Designing a nanobody against a Lactobacillus N-acetyltransferase

The target, a Lactobacillus N-acetyltransferase: MFTFYDPHQFFKEYDDNEQLIYHWSMDKIERTDGKVWAINHMFIAPNQNKEAVLDKNMALVMEFAKNTKLPIWPLDPLVVDYFQQHPEFHKVWYHRPAQATN

The starting nanobody: EVQLVESGGGLVQPGGSLRLSCAASGFTVSRTDVGWFRQAPGQEREFVALIYPGGGRTDYEDSAKGRFTISRDNAKNTVYLQMNSLKPEDTGVYFCAAILRGPEYDPERFYWGQGTQVTVSS

Modelled complex:
């Protein structure tokens, strides 16, 4: 059941040969300064186009951020890398790490 | 079967200490992100601490920094939360959780323990 109310959200797809393409989940978590969506794991099958799978699923993550008005806390390294490369996600990135320039 | 069993909760006075344990089976704690979370009634789970695979890198919620220490014992497949300088606002049910990855793990399932109650009261 897809609703913005469920504190645990999960997603998965299989290809035409019933082989897993990806699965991932996120959870609504309380932080000191408010609630966040924590993306706690992501699996993408090694034979898949990783960027295409990420593009599809991060668009859904953005929809959750917009509709719930909660930021995203990316715990999974694939999602961290994606957020770093896609500036539109910087607006929703919970406590985005500052780059050292000095 | 993946199981996480918390223990070590109890009633303590403010300023006291408790050591929570999370005994894990069905997975290896040294290869898994394992965290502690807490929940008061009617509230979402609050992040407390996380320990990463390998070298034991850790993260803490701001409210826990300097007071709580997460650690693990790989031989016992157990994760600990040492809680010092406890405050009434630390009261809640404490859960350990595993962030399990790989194609065989089901993202629909929570991989949490049953929880252990911590009560800090004057």
């Amino acid at each position: 059941m897809f609703t913005f109310y469920d504190p645990h959200q999960f997603f998965k797809e299989y290809d035409d040969n019933e082989q897993l393409i990806y699965h991932w989940s996120m959870d609504k978590i309380e932080r000191t300064d408010g609630k966040v969506w924590a993306i706690n794991h992501m699996f993408i099958a090694p034979n898949q186009n990783k960027e295409a799978v990420l593009d599809k699923n991060m668009a859904l993550v953005m929809e959750f951020a917009k509709n719930t008005k909660l930021p995203i806390w990316p715990l999974d390294p694939l999602v961290v890398d994606y957020f770093q490369q896609h500036p539109e996600f910087h607006k929703v990135w919970y406590h985005r790490p500052a780059q050292a320039t000095n | 079967e993946v199981q996480l069993v918390e223990s070590g909760g109890g009633l303590v006075q403010p300023g006291g200490s408790l050591r929570l344990s999370c005994a894990a089976s069905g997975f290896t704690v040294s290869r898994t992100d394992v965290g502690w979370f807490r929940q008061a009634p009617g509230q979402e789970r609050e992040f407390v601490a996380l320990i990463y695979p390998g070298g034991g890198r850790t993260d803490y919620e701001d409210s826990a920094k300097g007071r709580f220490t997460i650690s693990r014992d790989n031989a016992k497949n157990t994760v600990y939360l040492q809680m010092n300088s406890l405050k009434p606002e630390d009261t809640g049910v404490y859960f350990c959780a595993a962030i399990l990855r790989g194609p065989e793990y089901d993202p629909e399932r929570f991989y949490w323990g049953q929880g252990t109650q911590v009560t800090v009261s004057s």

The site spans the target's strands and adjoining loops. The binder's framework meets target residues Ile29 to Thr32 and Trp73, while its third binding loop, CDR3, reaches target Phe10, His23, Asp27, Asn40 and His41. Numbering is sequential along each chain, and residues not marked as the target's are the binder's. Structures and binding effects alike, however plausible, are computed rather than measured. Each step mutates the running best, initially the starting nanobody.

Problem: Can you tell me whether Asp33Ile tends to improve or spoil binding?

Solution: It is predicted to improve it greatly, and is carried forward. In CDR1, aspartate has no steady contact, whereas isoleucine grazes target Leu75, and Leu50 gains packing against target Trp73. Removing a charge beside a hydrophobic patch plausibly helps.

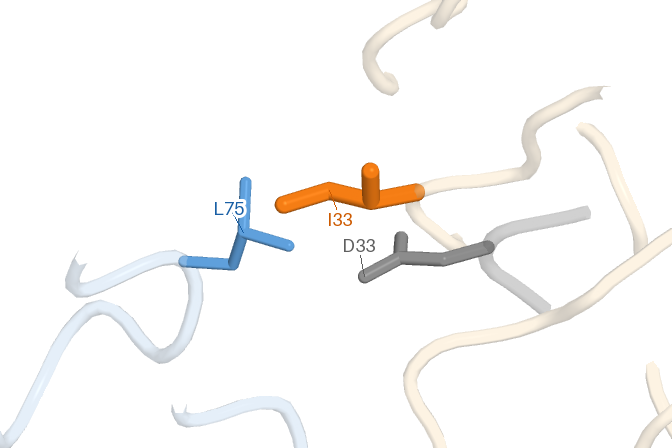
Asp33Ile near target Leu75, with the old side chain gray, the new one orange and target residues blue. Only one of the repeated predictions is pictured each time, with dashes for its possible hydrogen bonds; the text follows the consensus of the predictions, so the two can differ.

Problem: Assuming the Phe110Trp variant were built, would it beat the running best?

Solution: Probably not; it would fall short. This CDR3 phenylalanine lies against target His8 and Asp27. Tryptophan contacts target Asp27, Ile29 and Leu75 and hydrogen-bonds to target Asn40, but framework contacts disappear, including Arg45's backbone bond to target Glu30, perhaps outweighing the gain.

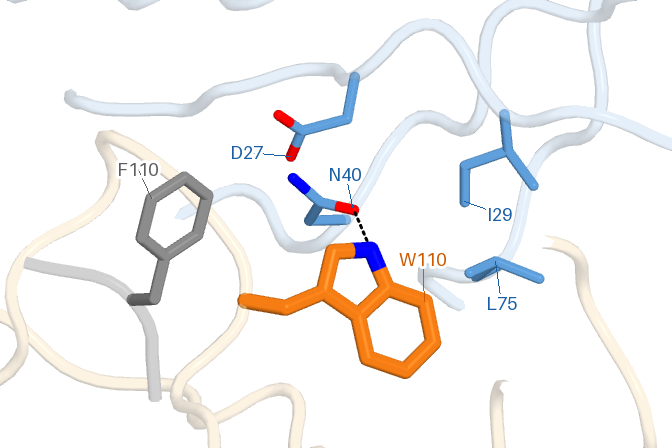
Phe110Trp, the old binder overlaid on the new pose, with target Asp27, Ile29, Asn40 and Leu75.

Problem: What is the expected affinity change for Tyr105Asp?

Solution: A predicted decrease. Position 105 loses its backbone hydrogen bond to target His23, and Pro107 and Phe110 leave target His8, suggesting that CDR3 sits less well.

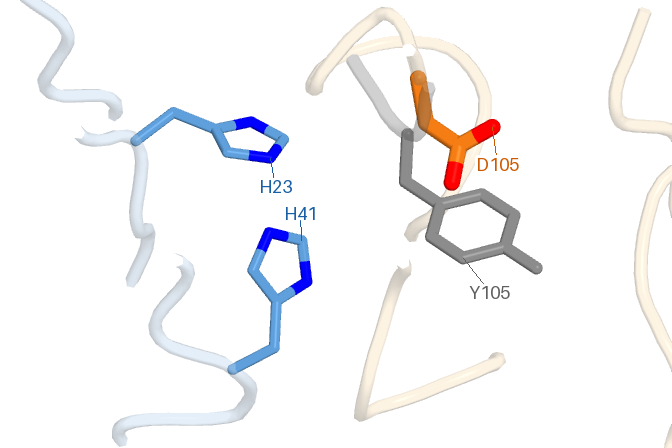
Tyr105Asp with target His23 and His41.

Problem: Suppose Pro107Asp were introduced. What would happen to binding?

Solution: It would likely improve, and the mutation is kept. Proline contacts target His8, Phe10 and His23; aspartate only brushes that phenylalanine. Pro103 and Asp106 now engage target His23, but other contacts vanish, leaving no clear explanation for the gain.

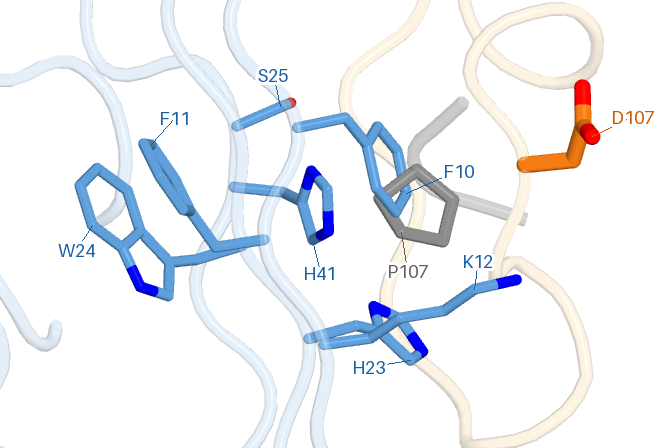
Pro107Asp with target Phe10, Lys12 and His23.

Problem: Were the binder to carry Arg101His, Gly102Ala and Pro103Leu, how would it fare?

Solution: Likely far worse than the running best. The original CDR3 residues supply a salt bridge to target Asp76, backbone bonds to target His23 and packing against target Phe43. The variant cannot be placed reliably, and no single mutation can be blamed.

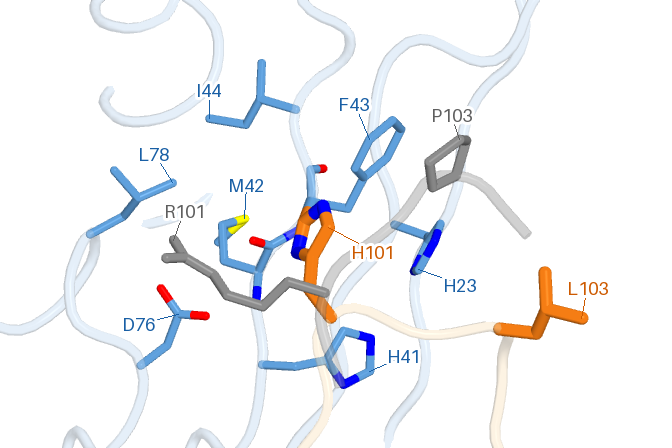
Arg101His and Pro103Leu with target His23, Phe43 and Asp76.

Problem: Does Ile99Leu with Tyr105Asp compromise recognition of the target?

Solution: No, predicted recognition improves, and both are kept. At 99, leucine retains target Asn40 but releases target His41 and Leu75, while position 105 loses its faint contacts. The pose shifts, bringing Ile33 against target His41. Tyr105Asp hurts alone in an earlier background, so context appears to matter.

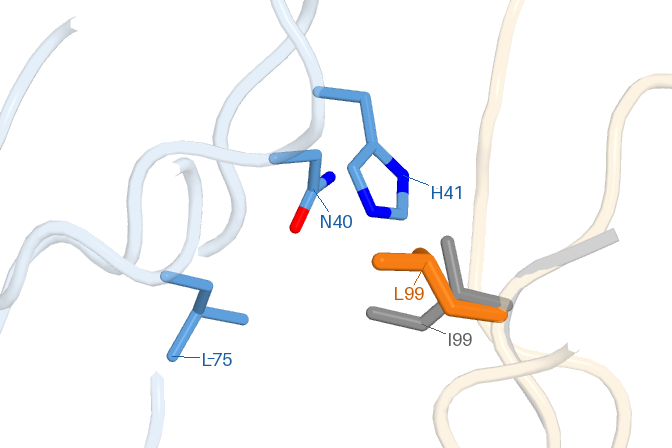
Ile99Leu, the old binder overlaid on the new pose, with target Asn40, His41 and Leu75.

Problem: Would you say Tyr52Phe, Asp107Pro and Phe110Trp together improve or spoil binding?

Solution: They are predicted to improve it, and all join the running best. Proline trades aspartate's contacts with target His8 for target His23 and Trp24, keeping target Phe10. Tryptophan retains target Ile29 and adds target Asp27, while position 52, in CDR2, loosens from target Leu75. Pro107 and Trp110 each lose an earlier comparison, so the shifted pose may suit them better, though this step isolates neither.

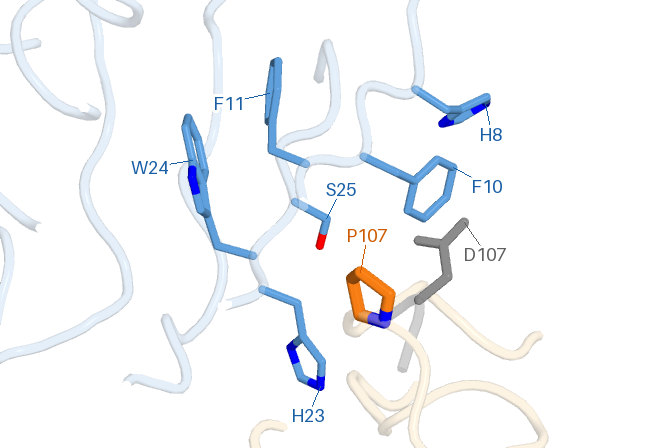
Asp107Pro with target His8, Phe10, His23 and Trp24.

Problem: If built, would the Ile33Tyr variant beat the running best?

Solution: Probably not; it would fall far short. Tyrosine gives up isoleucine's contact with target His41 to lie against target Leu75 and bond to its backbone. The new hydrogen bond apparently cannot replace the lost packing.

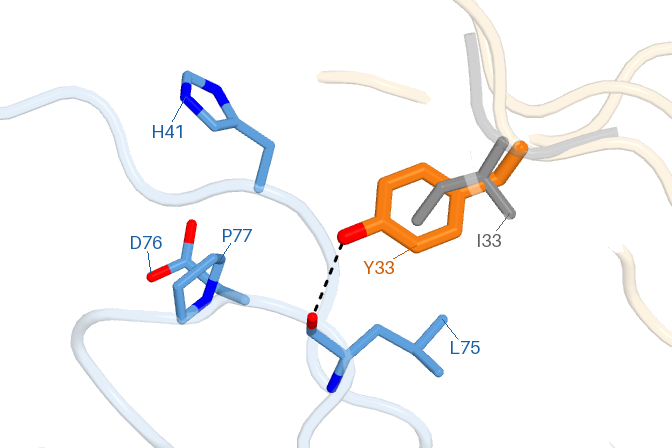
Ile33Tyr with target His41 and Leu75.

Problem: What affinity change do you expect from Arg101Pro with Glu108Ile?

Solution: A large predicted decrease. Proline loses arginine's hydrogen bond and packing with target His23. Isoleucine keeps the backbone bond to target Ser25 and still touches target His41, but lacks glutamate's hydrogen bonds to it. Either loss could matter.

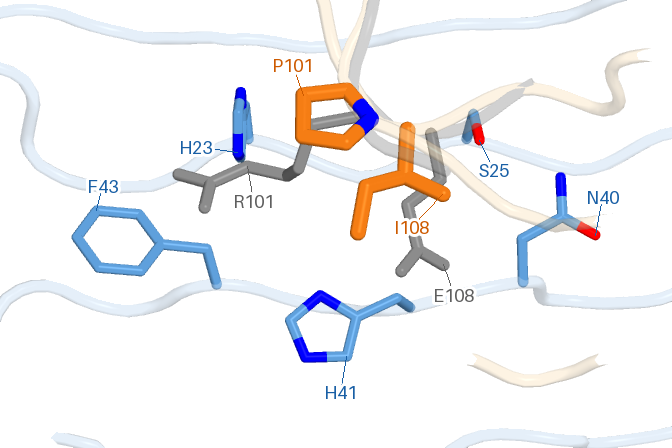
Glu108Ile and Arg101Pro with target His23, Ser25 and His41.

Problem: Suppose Leu50Tyr and Glu108Thr were introduced. How would binding respond?

Solution: It would probably weaken sharply. In CDR2, tyrosine keeps target Trp73 and adds target Leu75. Threonine, although polar, seems too short to preserve glutamate's hydrogen bonds to target His41. The two effects cannot be separated.

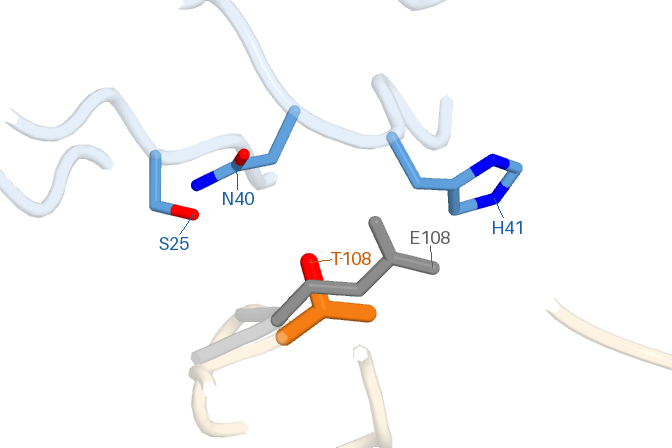
Glu108Thr with target Ser25, Asn40 and His41.

Problem: Were the binder to carry Ile33Tyr, Phe52Lys and Arg57Ser, how would it compare with the running best?

Solution: Likely far worse. Tyrosine again exchanges target His41 for target Leu75, lysine loses phenylalanine's light touch on that leucine, and position 57 has no steady contact either way. Ile33Tyr is costly alone and may suffice to explain this.

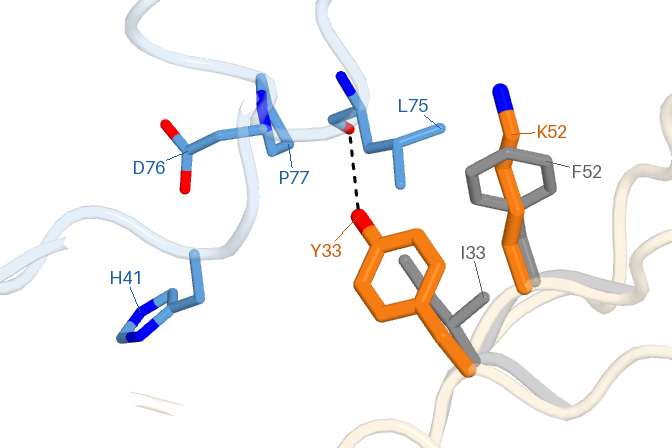
Ile33Tyr and Phe52Lys with target His41 and Leu75.

Problem: Does Trp110Pro compromise recognition?

Solution: Yes, predicted recognition suffers badly. Proline meets target His8 instead of target Asp27 and Ile29, the pose shifts, and Asp106 loses its salt bridge to target Lys12. The broad aromatic ring probably helps seat the loop.

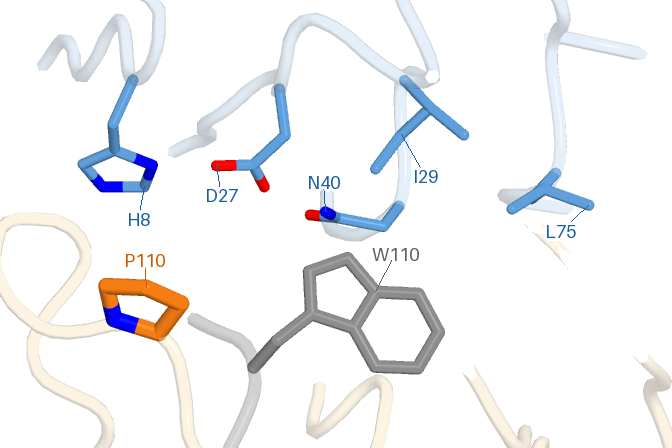
Trp110Pro with target His8, Asp27 and Ile29.

Problem: Can you tell me whether Arg57Thr with Asp59Val tends to improve or spoil binding?

Solution: It seems to do neither in the prediction, so the running best stands. Before and after, position 57 has no steady partner and 59 only skims target Trp73, suggesting that this part of CDR2 is peripheral.

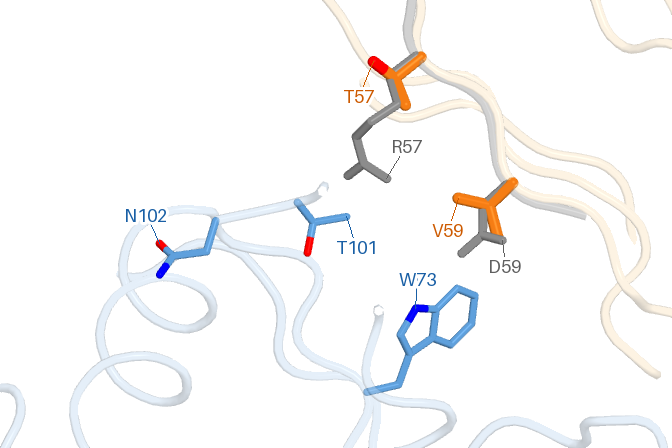
Arg57Thr and Asp59Val with target Trp73, Thr101 and Asn102.

Problem: Assuming Pro107Ser were built, would it beat the running best?

Solution: Probably not; it would fall short. Serine keeps target Trp24 but loses target Phe10 and His23. In this pose, proline's ring seems a better fit for these aromatic neighbors.

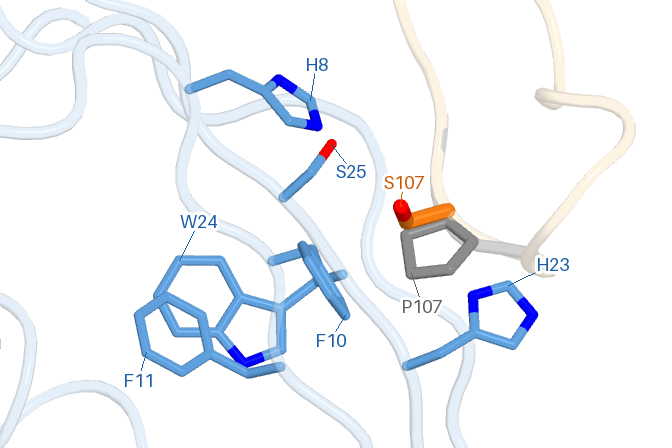
Pro107Ser with target Phe10, His23 and Trp24.

Problem: What is the expected affinity change for Trp110Ile?

Solution: A steep predicted decrease. Tryptophan covers target Asp27 and Ile29, while the variant yields no dependable pose to inspect. Hydrophobicity alone appears insufficient here.

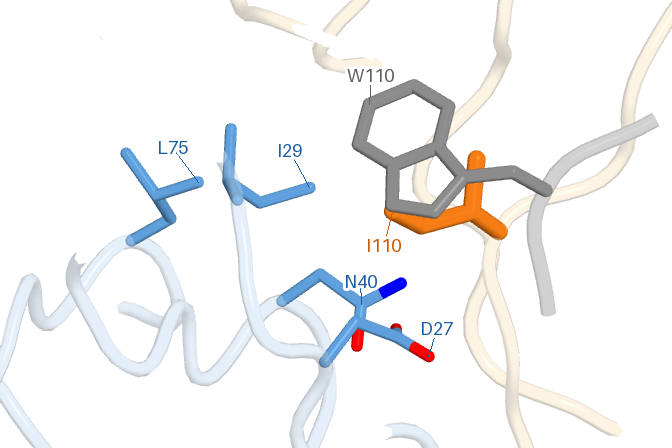
Trp110Ile with target Asp27 and Ile29.

Problem: Suppose Ile33Leu were introduced. What would happen to binding?

Solution: It would probably weaken. Leucine rests on target Leu75 instead of target His41, and Glu108 loses its bond to that histidine's side chain. Since leucine and isoleucine are isomers, shape likely makes the difference.

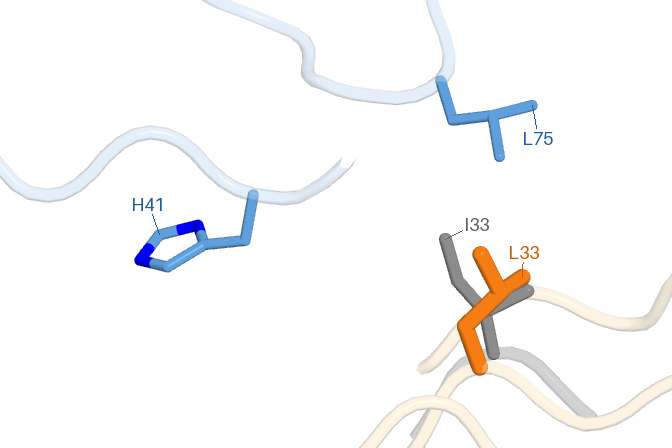
Ile33Leu with target His41 and Leu75.

Problem: Were the binder to carry Glu104Gly, Asp106Pro and Glu108Ser, how would it fare?

Solution: Likely worse than the running best. Position 104 has no steady contact either way. Proline exchanges the salt bridge to target Lys12 for a glancing touch on target His23, and serine keeps the backbone bond to target Ser25 but loses target His41. Both losses may contribute.

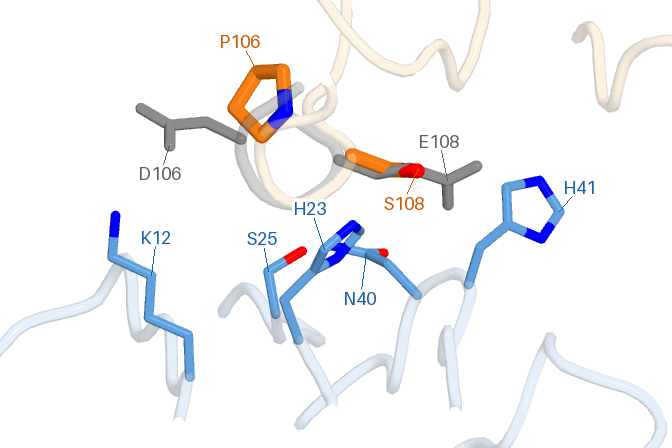
Glu108Ser and Asp106Pro with target Lys12, His23, Ser25 and His41.

Problem: Does Ile33Asp with Trp110Phe compromise recognition?

Solution: Yes, predicted recognition is compromised. Phenylalanine preserves packing against target Asp27 and Ile29, whereas aspartate merely grazes target His41 and Leu75. The first step points toward position 33, though this pair cannot prove it.

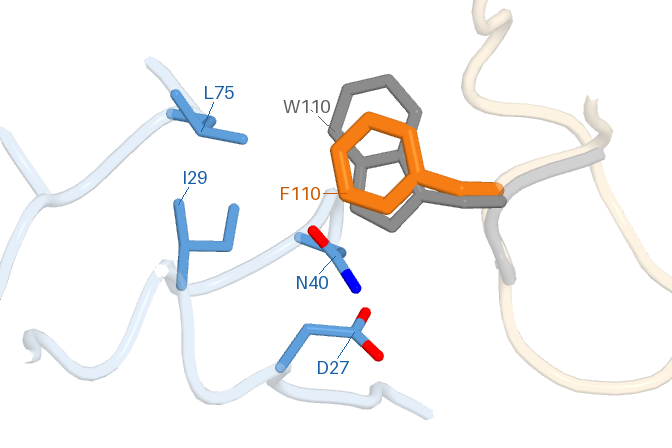
Trp110Phe with target Asp27 and Ile29.

The overall best comes from the seventh step and is predicted to bind far better than the start. It carries Asp33Ile, Tyr52Phe, Ile99Leu, Tyr105Asp and Phe110Trp, with Pro107 restored.

Its sequence: EVQLVESGGGLVQPGGSLRLSCAASGFTVSRTIVGWFRQAPGQEREFVALIFPGGGRTDYEDSAKGRFTISRDNAKNTVYLQMNSLKPEDTGVYFCAALLRGPEDDPERWYWGQGTQVTVSS

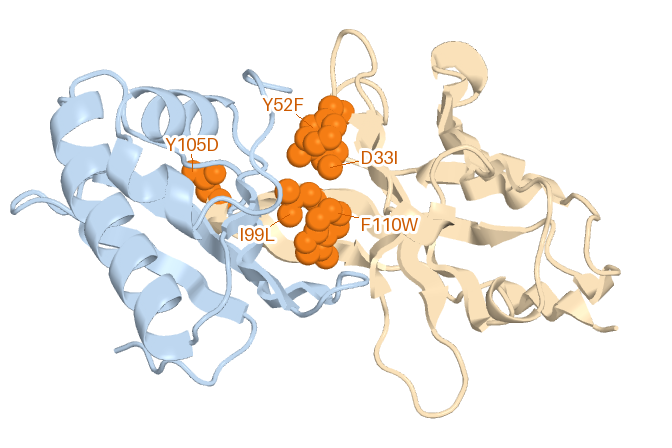
The whole final complex, target pale blue and binder pale orange, with side chains that differ from the start as orange spheres.

The predictions favor isoleucine at 33 against target His41, with glutamate at 108 hydrogen-bonding to the same histidine, although 108 is only varied alongside other positions. In the final pose they favor proline at 107 among target Phe10, His23 and Trp24, and an aromatic ring at 110 over target Asp27 and Ile29. Arg101 and Asp106 add polar links to target His23 and Lys12, while Leu50 and Leu99 rest on target Trp73 and Asn40. Framework Phe37, Phe47 and Glu61, never varied, hold target Ile29 to Thr32.

The predictions disfavor aspartate, tyrosine or leucine at 33, serine at 107, proline or isoleucine at 110, and combinations that remove Arg101 or Glu108.